# Substitutions in a minibinder designed against a Bacillota dUTP diphosphatase

The target was dUTP diphosphatase from Bacillota.

Target sequence: MLKINFAKVKPSAIIPSKRLEDGAFDVYACFEEDFITFEPHETKLVPTGLASAFSTDYVAILKERGSTGTKGIGQRCGVVDSGYRGEWFVPMTNHNNKRLVIAKESVAQNFEDCIVYPYEKAIAQCMMVEVPKMAIEEISYEDLLKIESERGTGALGSSGK

Starting minibinder sequence: GVEVKREPLKNGYVKVEIKVNGKKIKLLAKEKSKSKKKITLYIMGIGLFLQNGKMSPPSEAGKEFAKEFKKEFKKLKNPTVEEVTEILIKILKK

Structure prediction before any mutation:
Amino acid sequence: MLKINFAKVKPSAIIPSKRLEDGAFDVYACFEEDFITFEPHETKLVPTGLASAFSTDYVAILKERGSTGTKGIGQRCGVVDSGYRGEWFVPMTNHNNKRLVIAKESVAQNFEDCIVYPYEKAIAQCMMVEVPKMAIEEISYEDLLKIESERGTGALGSSGK
Amino acid sequence: GVEVKREPLKNGYVKVEIKVNGKKIKLLAKEKSKSKKKITLYIMGIGLFLQNGKMSPPSEAGKEFAKEFKKEFKKLKNPTVEEVTEILIKILKK
């Protein structure tokens, strides 16, 4: 069974948990401010307070949640290598024409004319994916074309002409 | 006239509603304290906020109000919620 170790880089970080049937685990913001803001179309790195260690047989993949994606809150990037010991960040973009605020419960209900996302709600989810062993080699395109394939040089939807 | 309503909130925040001659503005504020070195402000309706000494751009509709607010606000050395409220009242009377 895969074991993932998490450490808190900041004491208020939330250690993820996962049920057996879940495909992913939730990842939460961790910042000291009472709220952070995104102007329309702005991208910021949102800290999580988490650092990780896990087997080199795996990679961590961060994905958007339905709750963020459906509100025009985009997630960028999301590949976390097994050897990375730094804090996890979630790059987030406000795709709305209104200011977005990620706000702590104590102040969240008092913002007007903003899209408000609760600090206490997960900002991303994460799944662990097996990393195949591989060797990467260069060959000439001429030699590549000699390798048998049904698709050949055809694109998606090609009939094989 | 002038009507001012104050509602204390959690974690040292206060919401202030200000009415002047039918004009209304709301302020969410947290004063400087031992744990928070600078005042936090959000002036609703004009989209202007201040946190950690950084002031946001205002909304389009709030640009002229914000220009006057900034002019008065920068005169304050250690702003209090009361002083900010007085600035907002002054601007609304115009």
């Amino acid at each position: 069974m895969l074991k993932i170790n998490f450490a808190k880089v900041k004491p208020s970080a939330i250690i993820p948990s996962k049920r057996l049937e879940d495909g992913a685990f939730d990842v939460y913001a961790c910042f000291e401010e009472d709220f952070i803001t995104f102007e329309p179309h702005e991208t910021k790195l949102v800290p999580t307070g988490l650092a990780s260690a896990f087997s080199t047989d795996y990679v961590a993949i961060l994905k958007e949640r339905g709750s963020t994606g459906t509100k025009g809150i985009g997630q960028r990037c999301g590949v976390v290598d097994s050897g990375y010991r730094g804090e996890w960040f979630v790059p987030m973009t406000n795709h709305n024409n209104k200011r977005l605020v990620i706000a702590k419960e104590s102040v969240a209900q008092n913002f007007e004319d903003c899209i408000v996302y609760p600090y206490e709600k997960a900002i991303a989810q994460c799944m662990m994916v097996e990393v195949p062993k591989m060797a990467i080699e260069e060959i000439s395109y001429e030699d590549l074309l000699k390798i048998e394939s049904e698709r050949g040089t055809g694109a998606l939807g090609s009939s094989g002409k | 006239g002038v009507e001012v309503k104050r509602e204390p909130l959690k974690n040292g925040y206060v919401k202030v509603e200000i009415k002047v001659n039918g004009k209304k503005i709301k302020l969410l504020a947290k004063e400087k304290s031992k744990s928070k070195k600078k005042i936090t402000l959000y002036i609703m309706g004009i989209g202007l906020f201040l946190q950690n000494g950084k002031m946001s751009p205002p909304s389009e509709a709030g640009k002229e109000f914000a220009k006057e607010f900034k002019k008065e606000f920068k005169k304050l050395k250690n702003p209090t919620v009361e002083e900010v409220t007085e600035i907002l009242i002054k601007i609304l009377k115009k």

All structures and effects described here were computed, and none was confirmed by experiment.

## 1. Positions 26, 45 and 51

Relative to the starting design, the first parent, substituting binder Lys26 to Arg, Gly45 to Asn and Gln51 to Met weakened the predicted interaction. In the parent, Lys26 formed a salt bridge with target Glu112, and Gly45 grazed target Asp113. Gln51, in a loop, lay against target Glu33 and Phe35 and hydrogen-bonded to the Phe35 backbone. Methionine lacks the amide for that bond, a possible cost, but the mutant could not be placed reliably on the target.

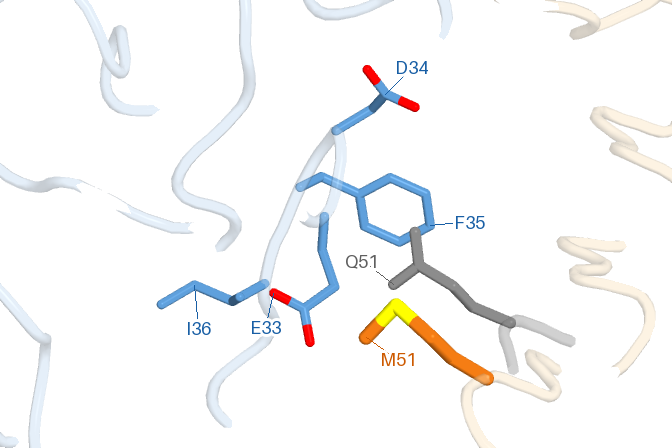
Binder Gln51 to Met near target Glu33, Asp34, Phe35 and Ile36, with the old side chain gray, the new one orange and target residues blue. In every panel, a dashed line is a polar contact in that particular model; only those that persist from model to model count as bonds in the text.

## 2. Positions 15 and 51

The mutant combining Lys15 to Arg and Gln51 to Ser was predicted to have lower affinity than the parent. Its binding geometry was uncertain. Lys15, on the second strand, had only brushed target Asn110, and arginine preserved its charge. Serine is polar but shorter than glutamine, and may have been unable to reach the backbone of target Phe35.

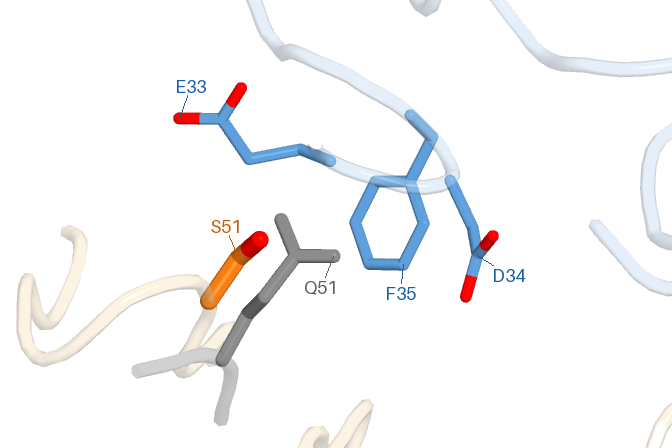
Binder Gln51 to Ser beside target Glu33, Asp34 and Phe35.

## 3. Positions 13 and 52

With Tyr13 to Phe and Asn52 to Arg, predicted binding increased greatly, and this mutant became the parent. On the second strand, Phe13 gave up the tyrosine's hydrogen bond to target Asp34 but still packed against Asp34 and Val107. Loop residue Asn52 had scarcely reached target Glu33, whereas the longer, positive Arg52 lay against it and formed a salt bridge.

Elsewhere, binder Lys10 paired with target Glu105 and replaced binder Asn11 against target Ser106, while binder Tyr42 lost a hydrogen bond to the target Glu112 backbone. The new charge pairs plausibly helped, although neither substitution was tested alone.

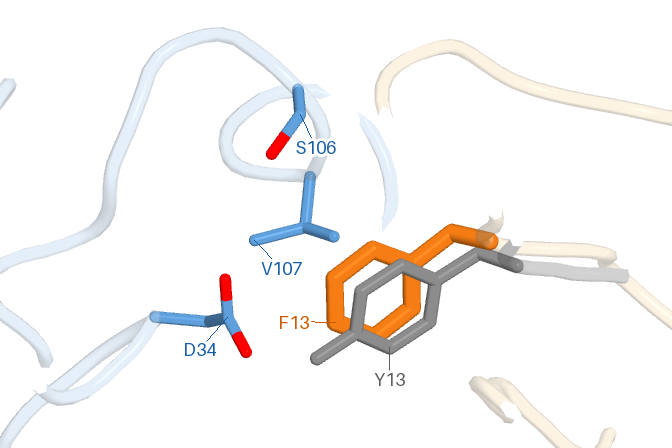
Binder Tyr13 to Phe beside target Asp34, Ser106 and Val107.

## 4. Positions 28 and 46

In the mutant carrying Leu28 to Met and Ile46 to Phe, predicted recognition of the target was much poorer than in the parent. No dependable model of the complex emerged. Leu28, on the third strand, had rested on target Asn110 and Phe111, a surface that flexible methionine may fit less well. Ile46 had made no stable target contact, so the contacts could not explain any effect of that loop substitution.

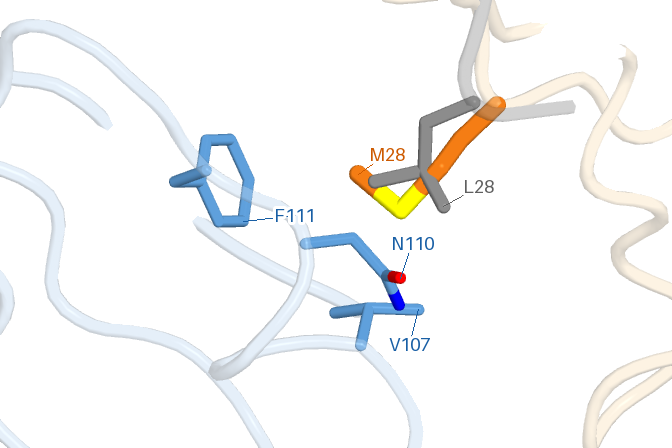
Binder Leu28 to Met beside target Val107, Asn110 and Phe111.

## 5. Positions 36, 41 and 92

Relative to the parent, Lys36 to Arg, Leu41 to Phe and Leu92 to Arg together strengthened the predicted interaction, and all three were carried forward. Loop residue Arg36 kept the lysine's hydrogen bond to the target Glu32 backbone and added a salt bridge with target Asp34. Its broad guanidinium group may suit serving both partners at once. Binder Arg52 also gained packing on Glu32, while binder Thr40 eased away from target Phe35. Positions 41 and 92 made no lasting target contact before or after, though indirect contributions could not be excluded.

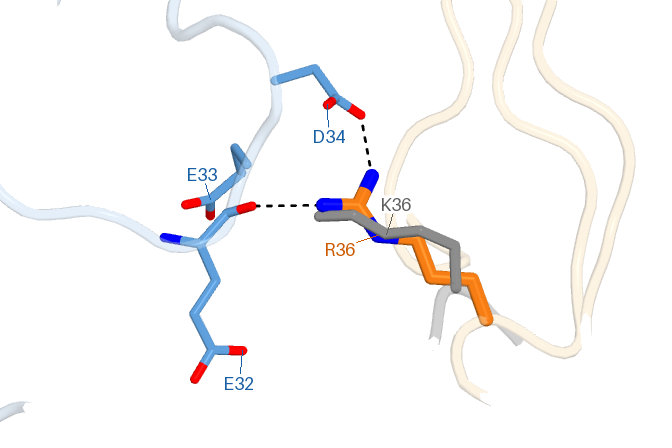
Binder Lys36 to Arg beside target Glu32, Glu33 and Asp34.

## 6. Positions 15, 42 and 57

The combination of Lys15 to Asp, Tyr42 to Leu and Pro57 to Gly was predicted to lower affinity sharply. The model left its placement unresolved. Tyr42, on the fourth strand, had packed against target Phe35 and Phe111 and hydrogen-bonded to target Arg99; leucine offers neither the ring nor the hydroxyl. Lys15 and Pro57 had made only marginal contacts, but reversing a charge near an acidic surface and loosening a loop could also have mattered.

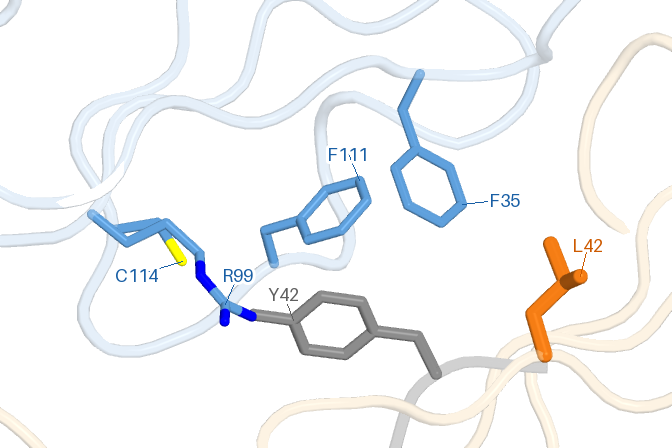
Binder Tyr42 to Leu, laid onto the parent's pose, with target Phe35, Arg99, Phe111 and Cys114.

## 7. Positions 10 and 13

After Lys10 to Arg and Phe13 to His, predicted binding decreased markedly. Arg10, on the first strand, kept the salt bridge with target Glu105 but no longer packed on target Ser106. His13 still lay against target Asp34 and Val107 and added a hydrogen bond to Asp34. However, binder Arg36 lost its bonds to target Glu32 and Asp34, and binder Arg52 left Glu32. The added hydrogen bond apparently did not offset these losses.

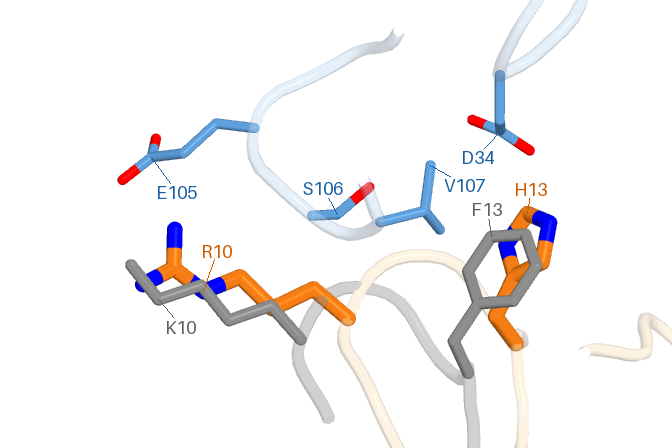
Binder Phe13 to His and Lys10 to Arg with target Asp34, Glu105, Ser106 and Val107.

## 8. Positions 13, 28 and 52

In the Phe13 to Asn, Leu28 to Phe and Arg52 to Leu mutant, modelled recognition fell far below the parent's. Asn13 hydrogen-bonded to the target Ser106 backbone but abandoned the packing on target Asp34 and Val107. Leu28 had spanned target Val107, Asn110 and Phe111, whereas the bulkier Phe28 met only Asn110. Leu52 still touched target Glu32 and Glu33 but had no charge to pair with Glu33. Binder Lys10 also lost its contacts, so the likely cost was spread over both packing and charge pairing.

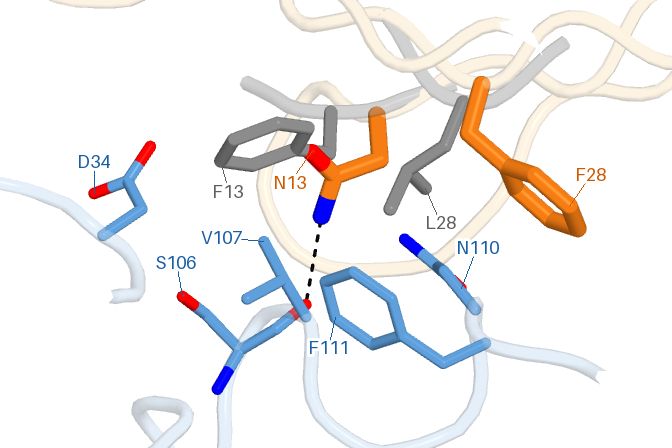
Binder Leu28 to Phe and Phe13 to Asn with target Asp34, Ser106, Val107, Asn110 and Phe111.

## 9. Positions 44 and 51

Compared with the parent, Met44 to Tyr and Gln51 to Val made the computed interaction much weaker. Loop residue Met44 had covered target Phe111 and Glu112. Tyr44 kept Glu112 but traded Phe111 for Asn110, hydrogen-bonding to its backbone. Val51 preserved the packing on target Glu33 and Phe35 but lost the glutamine's bonds to the target Asp34 and Phe35 backbone, suggesting that packing alone was insufficient here. Binder Tyr42 also disengaged from target Phe35 and Arg99.

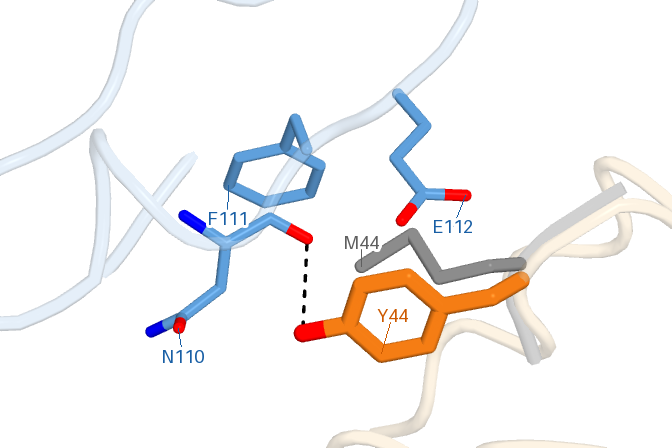
Binder Met44 to Tyr beside target Asn110, Phe111 and Glu112.

## 10. Positions 28 and 52

The mutant with Leu28 to Gln and Arg52 to Thr was predicted to have greatly reduced affinity. Its orientation on the target was doubtful, leaving only the parent's contacts as a guide. Glutamine put a polar amide where leucine had covered target Val107 and Phe111, and short, neutral threonine could not reproduce the salt bridge with target Glu33.

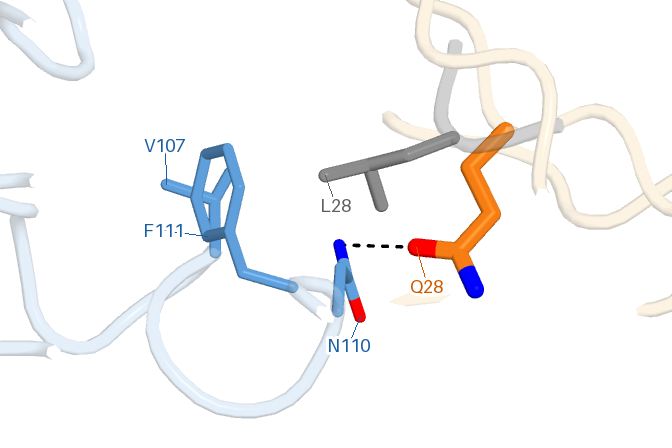
Binder Leu28 to Gln beside target Val107, Asn110 and Phe111.

## 11. Positions 49 and 52

With Phe49 to Leu and Arg52 to Ile, predicted binding dropped steeply. No trustworthy binding mode was found. Phe49, on the fifth strand, had lain across target Phe35, Thr37 and Arg99, a span that leucine may be too small to cover. Isoleucine again removed the positive charge facing target Glu33.

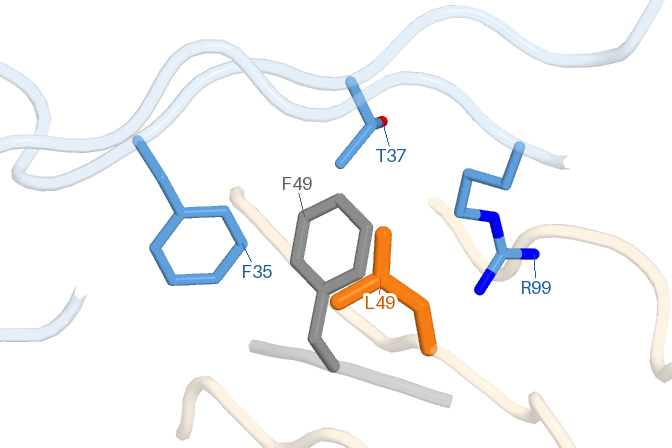
Binder Phe49 to Leu beside target Phe35, Thr37 and Arg99.

## 12. Positions 13 and 49

In the Phe13 to Trp and Phe49 to Ile mutant, predicted recognition was poorer than in the parent. Trp13 kept the packing on target Asp34 and Val107, reached target Phe35 and hydrogen-bonded to Asp34. Ile49 retained target Phe35 and Arg99 but lost Thr37. Despite some new contacts elsewhere, binder Lys10 lost its salt bridge and binder Arg36 its bonds to target Glu32 and Asp34. As with histidine, a hydrogen bond from position 13 coincided with Arg36 disengaging, which may reflect competition for Asp34.

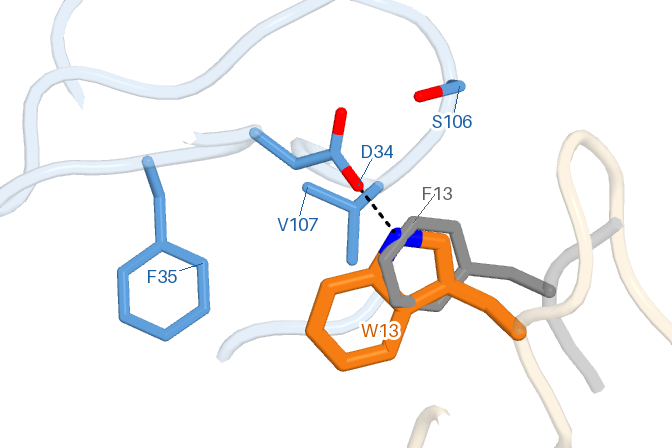
Binder Phe13 to Trp beside target Asp34, Phe35, Ser106 and Val107.

## 13. Positions 10, 42 and 44

Against the parent, Lys10 to Ala, Tyr42 to Phe and Met44 to Lys greatly weakened the modelled interaction. Ala10 made no persistent contact, forfeiting target Glu105 and Ser106. Phe42 packed more widely, on target Phe35, Val107, Asn110 and Phe111, but lacked the hydroxyl that had bound target Arg99. Lys44 merely skimmed target Gln109, Asn110 and Glu112 and formed no salt bridge. Binder Lys26 also lost its pairing with Glu112, and binder Leu28 left Val107 and Phe111. The wider packing of Phe42 apparently did not compensate.

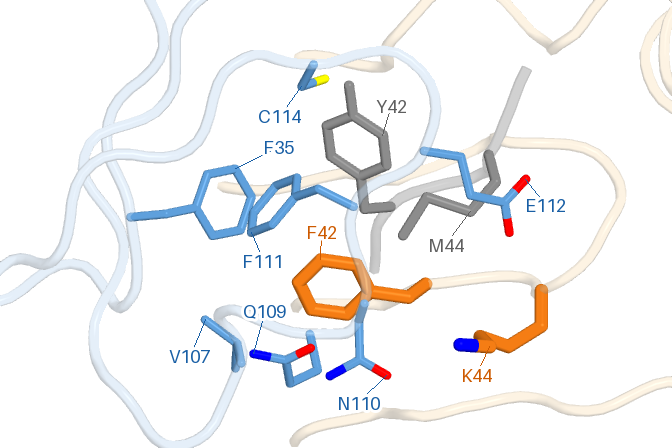
Binder Tyr42 to Phe and Met44 to Lys with target Phe35, Val107, Gln109, Asn110, Phe111, Glu112 and Cys114.

## 14. Positions 36 and 51

The pairing of Arg36 to Ser with Gln51 to Asp was predicted to lower affinity substantially. The complex could not be modelled with confidence. Serine removed the charge that had engaged target Asp34. Aspartate lacks the amide donor of glutamine, and its negative charge would probably be repelled by target Glu33 and Asp34.

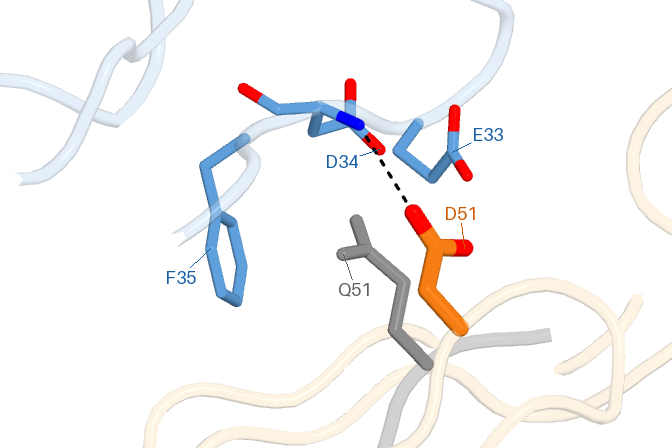
Binder Gln51 to Asp beside target Glu33, Asp34 and Phe35.

## 15. Positions 13, 28 and 40

With Phe13 to Glu, Leu28 to Lys and Thr40 to Ile, predicted binding decreased strongly. This mutant's position on the target was also uncertain. Charged side chains replaced hydrophobic ones that had covered target Val107, and Glu13 would additionally have faced the like charge of target Asp34. Thr40 had made only glancing contact with target Asp34 and Phe35, so its role was unclear.

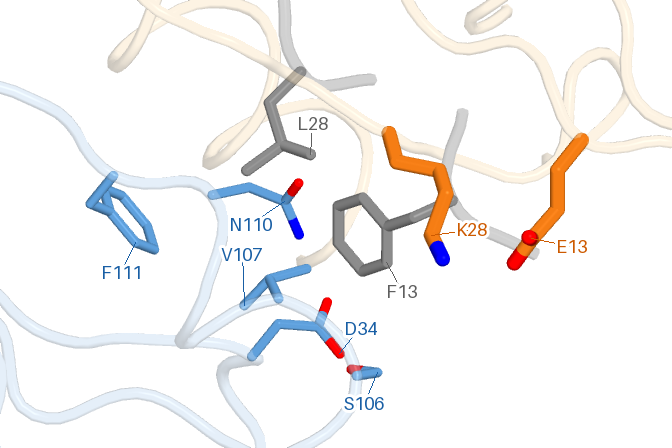
Binder Leu28 to Lys and Phe13 to Glu, laid onto the parent's pose, with target Asp34, Ser106, Val107, Asn110 and Phe111.

## The final design and the preferences of the target

The best design was mutant 5, which carried Tyr13 to Phe, Lys36 to Arg, Leu41 to Phe, Asn52 to Arg and Leu92 to Arg. Its interface was modelled with confidence, and it was predicted to bind far better than the starting design.

Final sequence: GVEVKREPLKNGFVKVEIKVNGKKIKLLAKEKSKSRKKITFYIMGIGLFLQRGKMSPPSEAGKEFAKEFKKEFKKLKNPTVEEVTEILIKIRKK

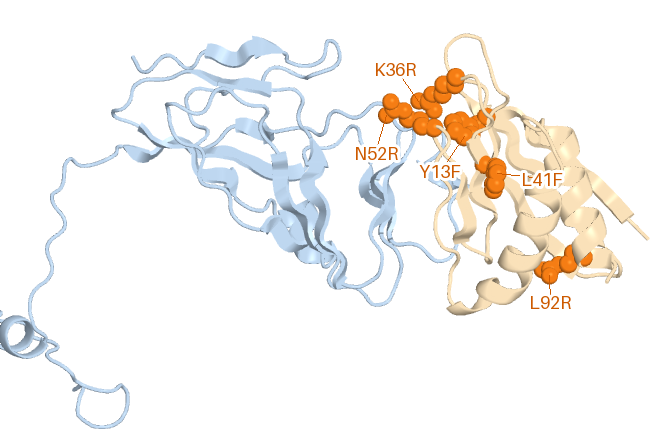
The final complex, with the target pale blue, the binder pale orange and the side chains that differ from the start as orange spheres.

Because every mutant combined substitutions, the preferences at individual positions remained inferences. The predictions favored a hydrophobic center over target Phe35, Val107 and Phe111. This was supplied by phenylalanine at binder positions 13 and 49, leucine at 28, methionine at 44 and tyrosine at 42, whose hydroxyl also reached target Arg99. Glutamine was preferred at 51, where its amide could bond to the target backbone at Asp34 and Phe35, and the backbone of binder Gly47 provided a further bond to Arg99.

Around this center, the predictions favored long, positive side chains facing the target's acidic loops. Binder Arg52 paired with target Glu33, Arg36 and Lys30 with Asp34, Lys10 with Glu105, and Lys26 with Glu112.

The predictions argued against removing those charges, placing acidic residues near target Glu33 and Asp34, putting polar or charged groups on the hydrophobic patch, and replacing the rings at 42 and 49 with aliphatic side chains. They also disfavored gaining a hydrogen bond or extra packing at the expense of neighboring salt bridges.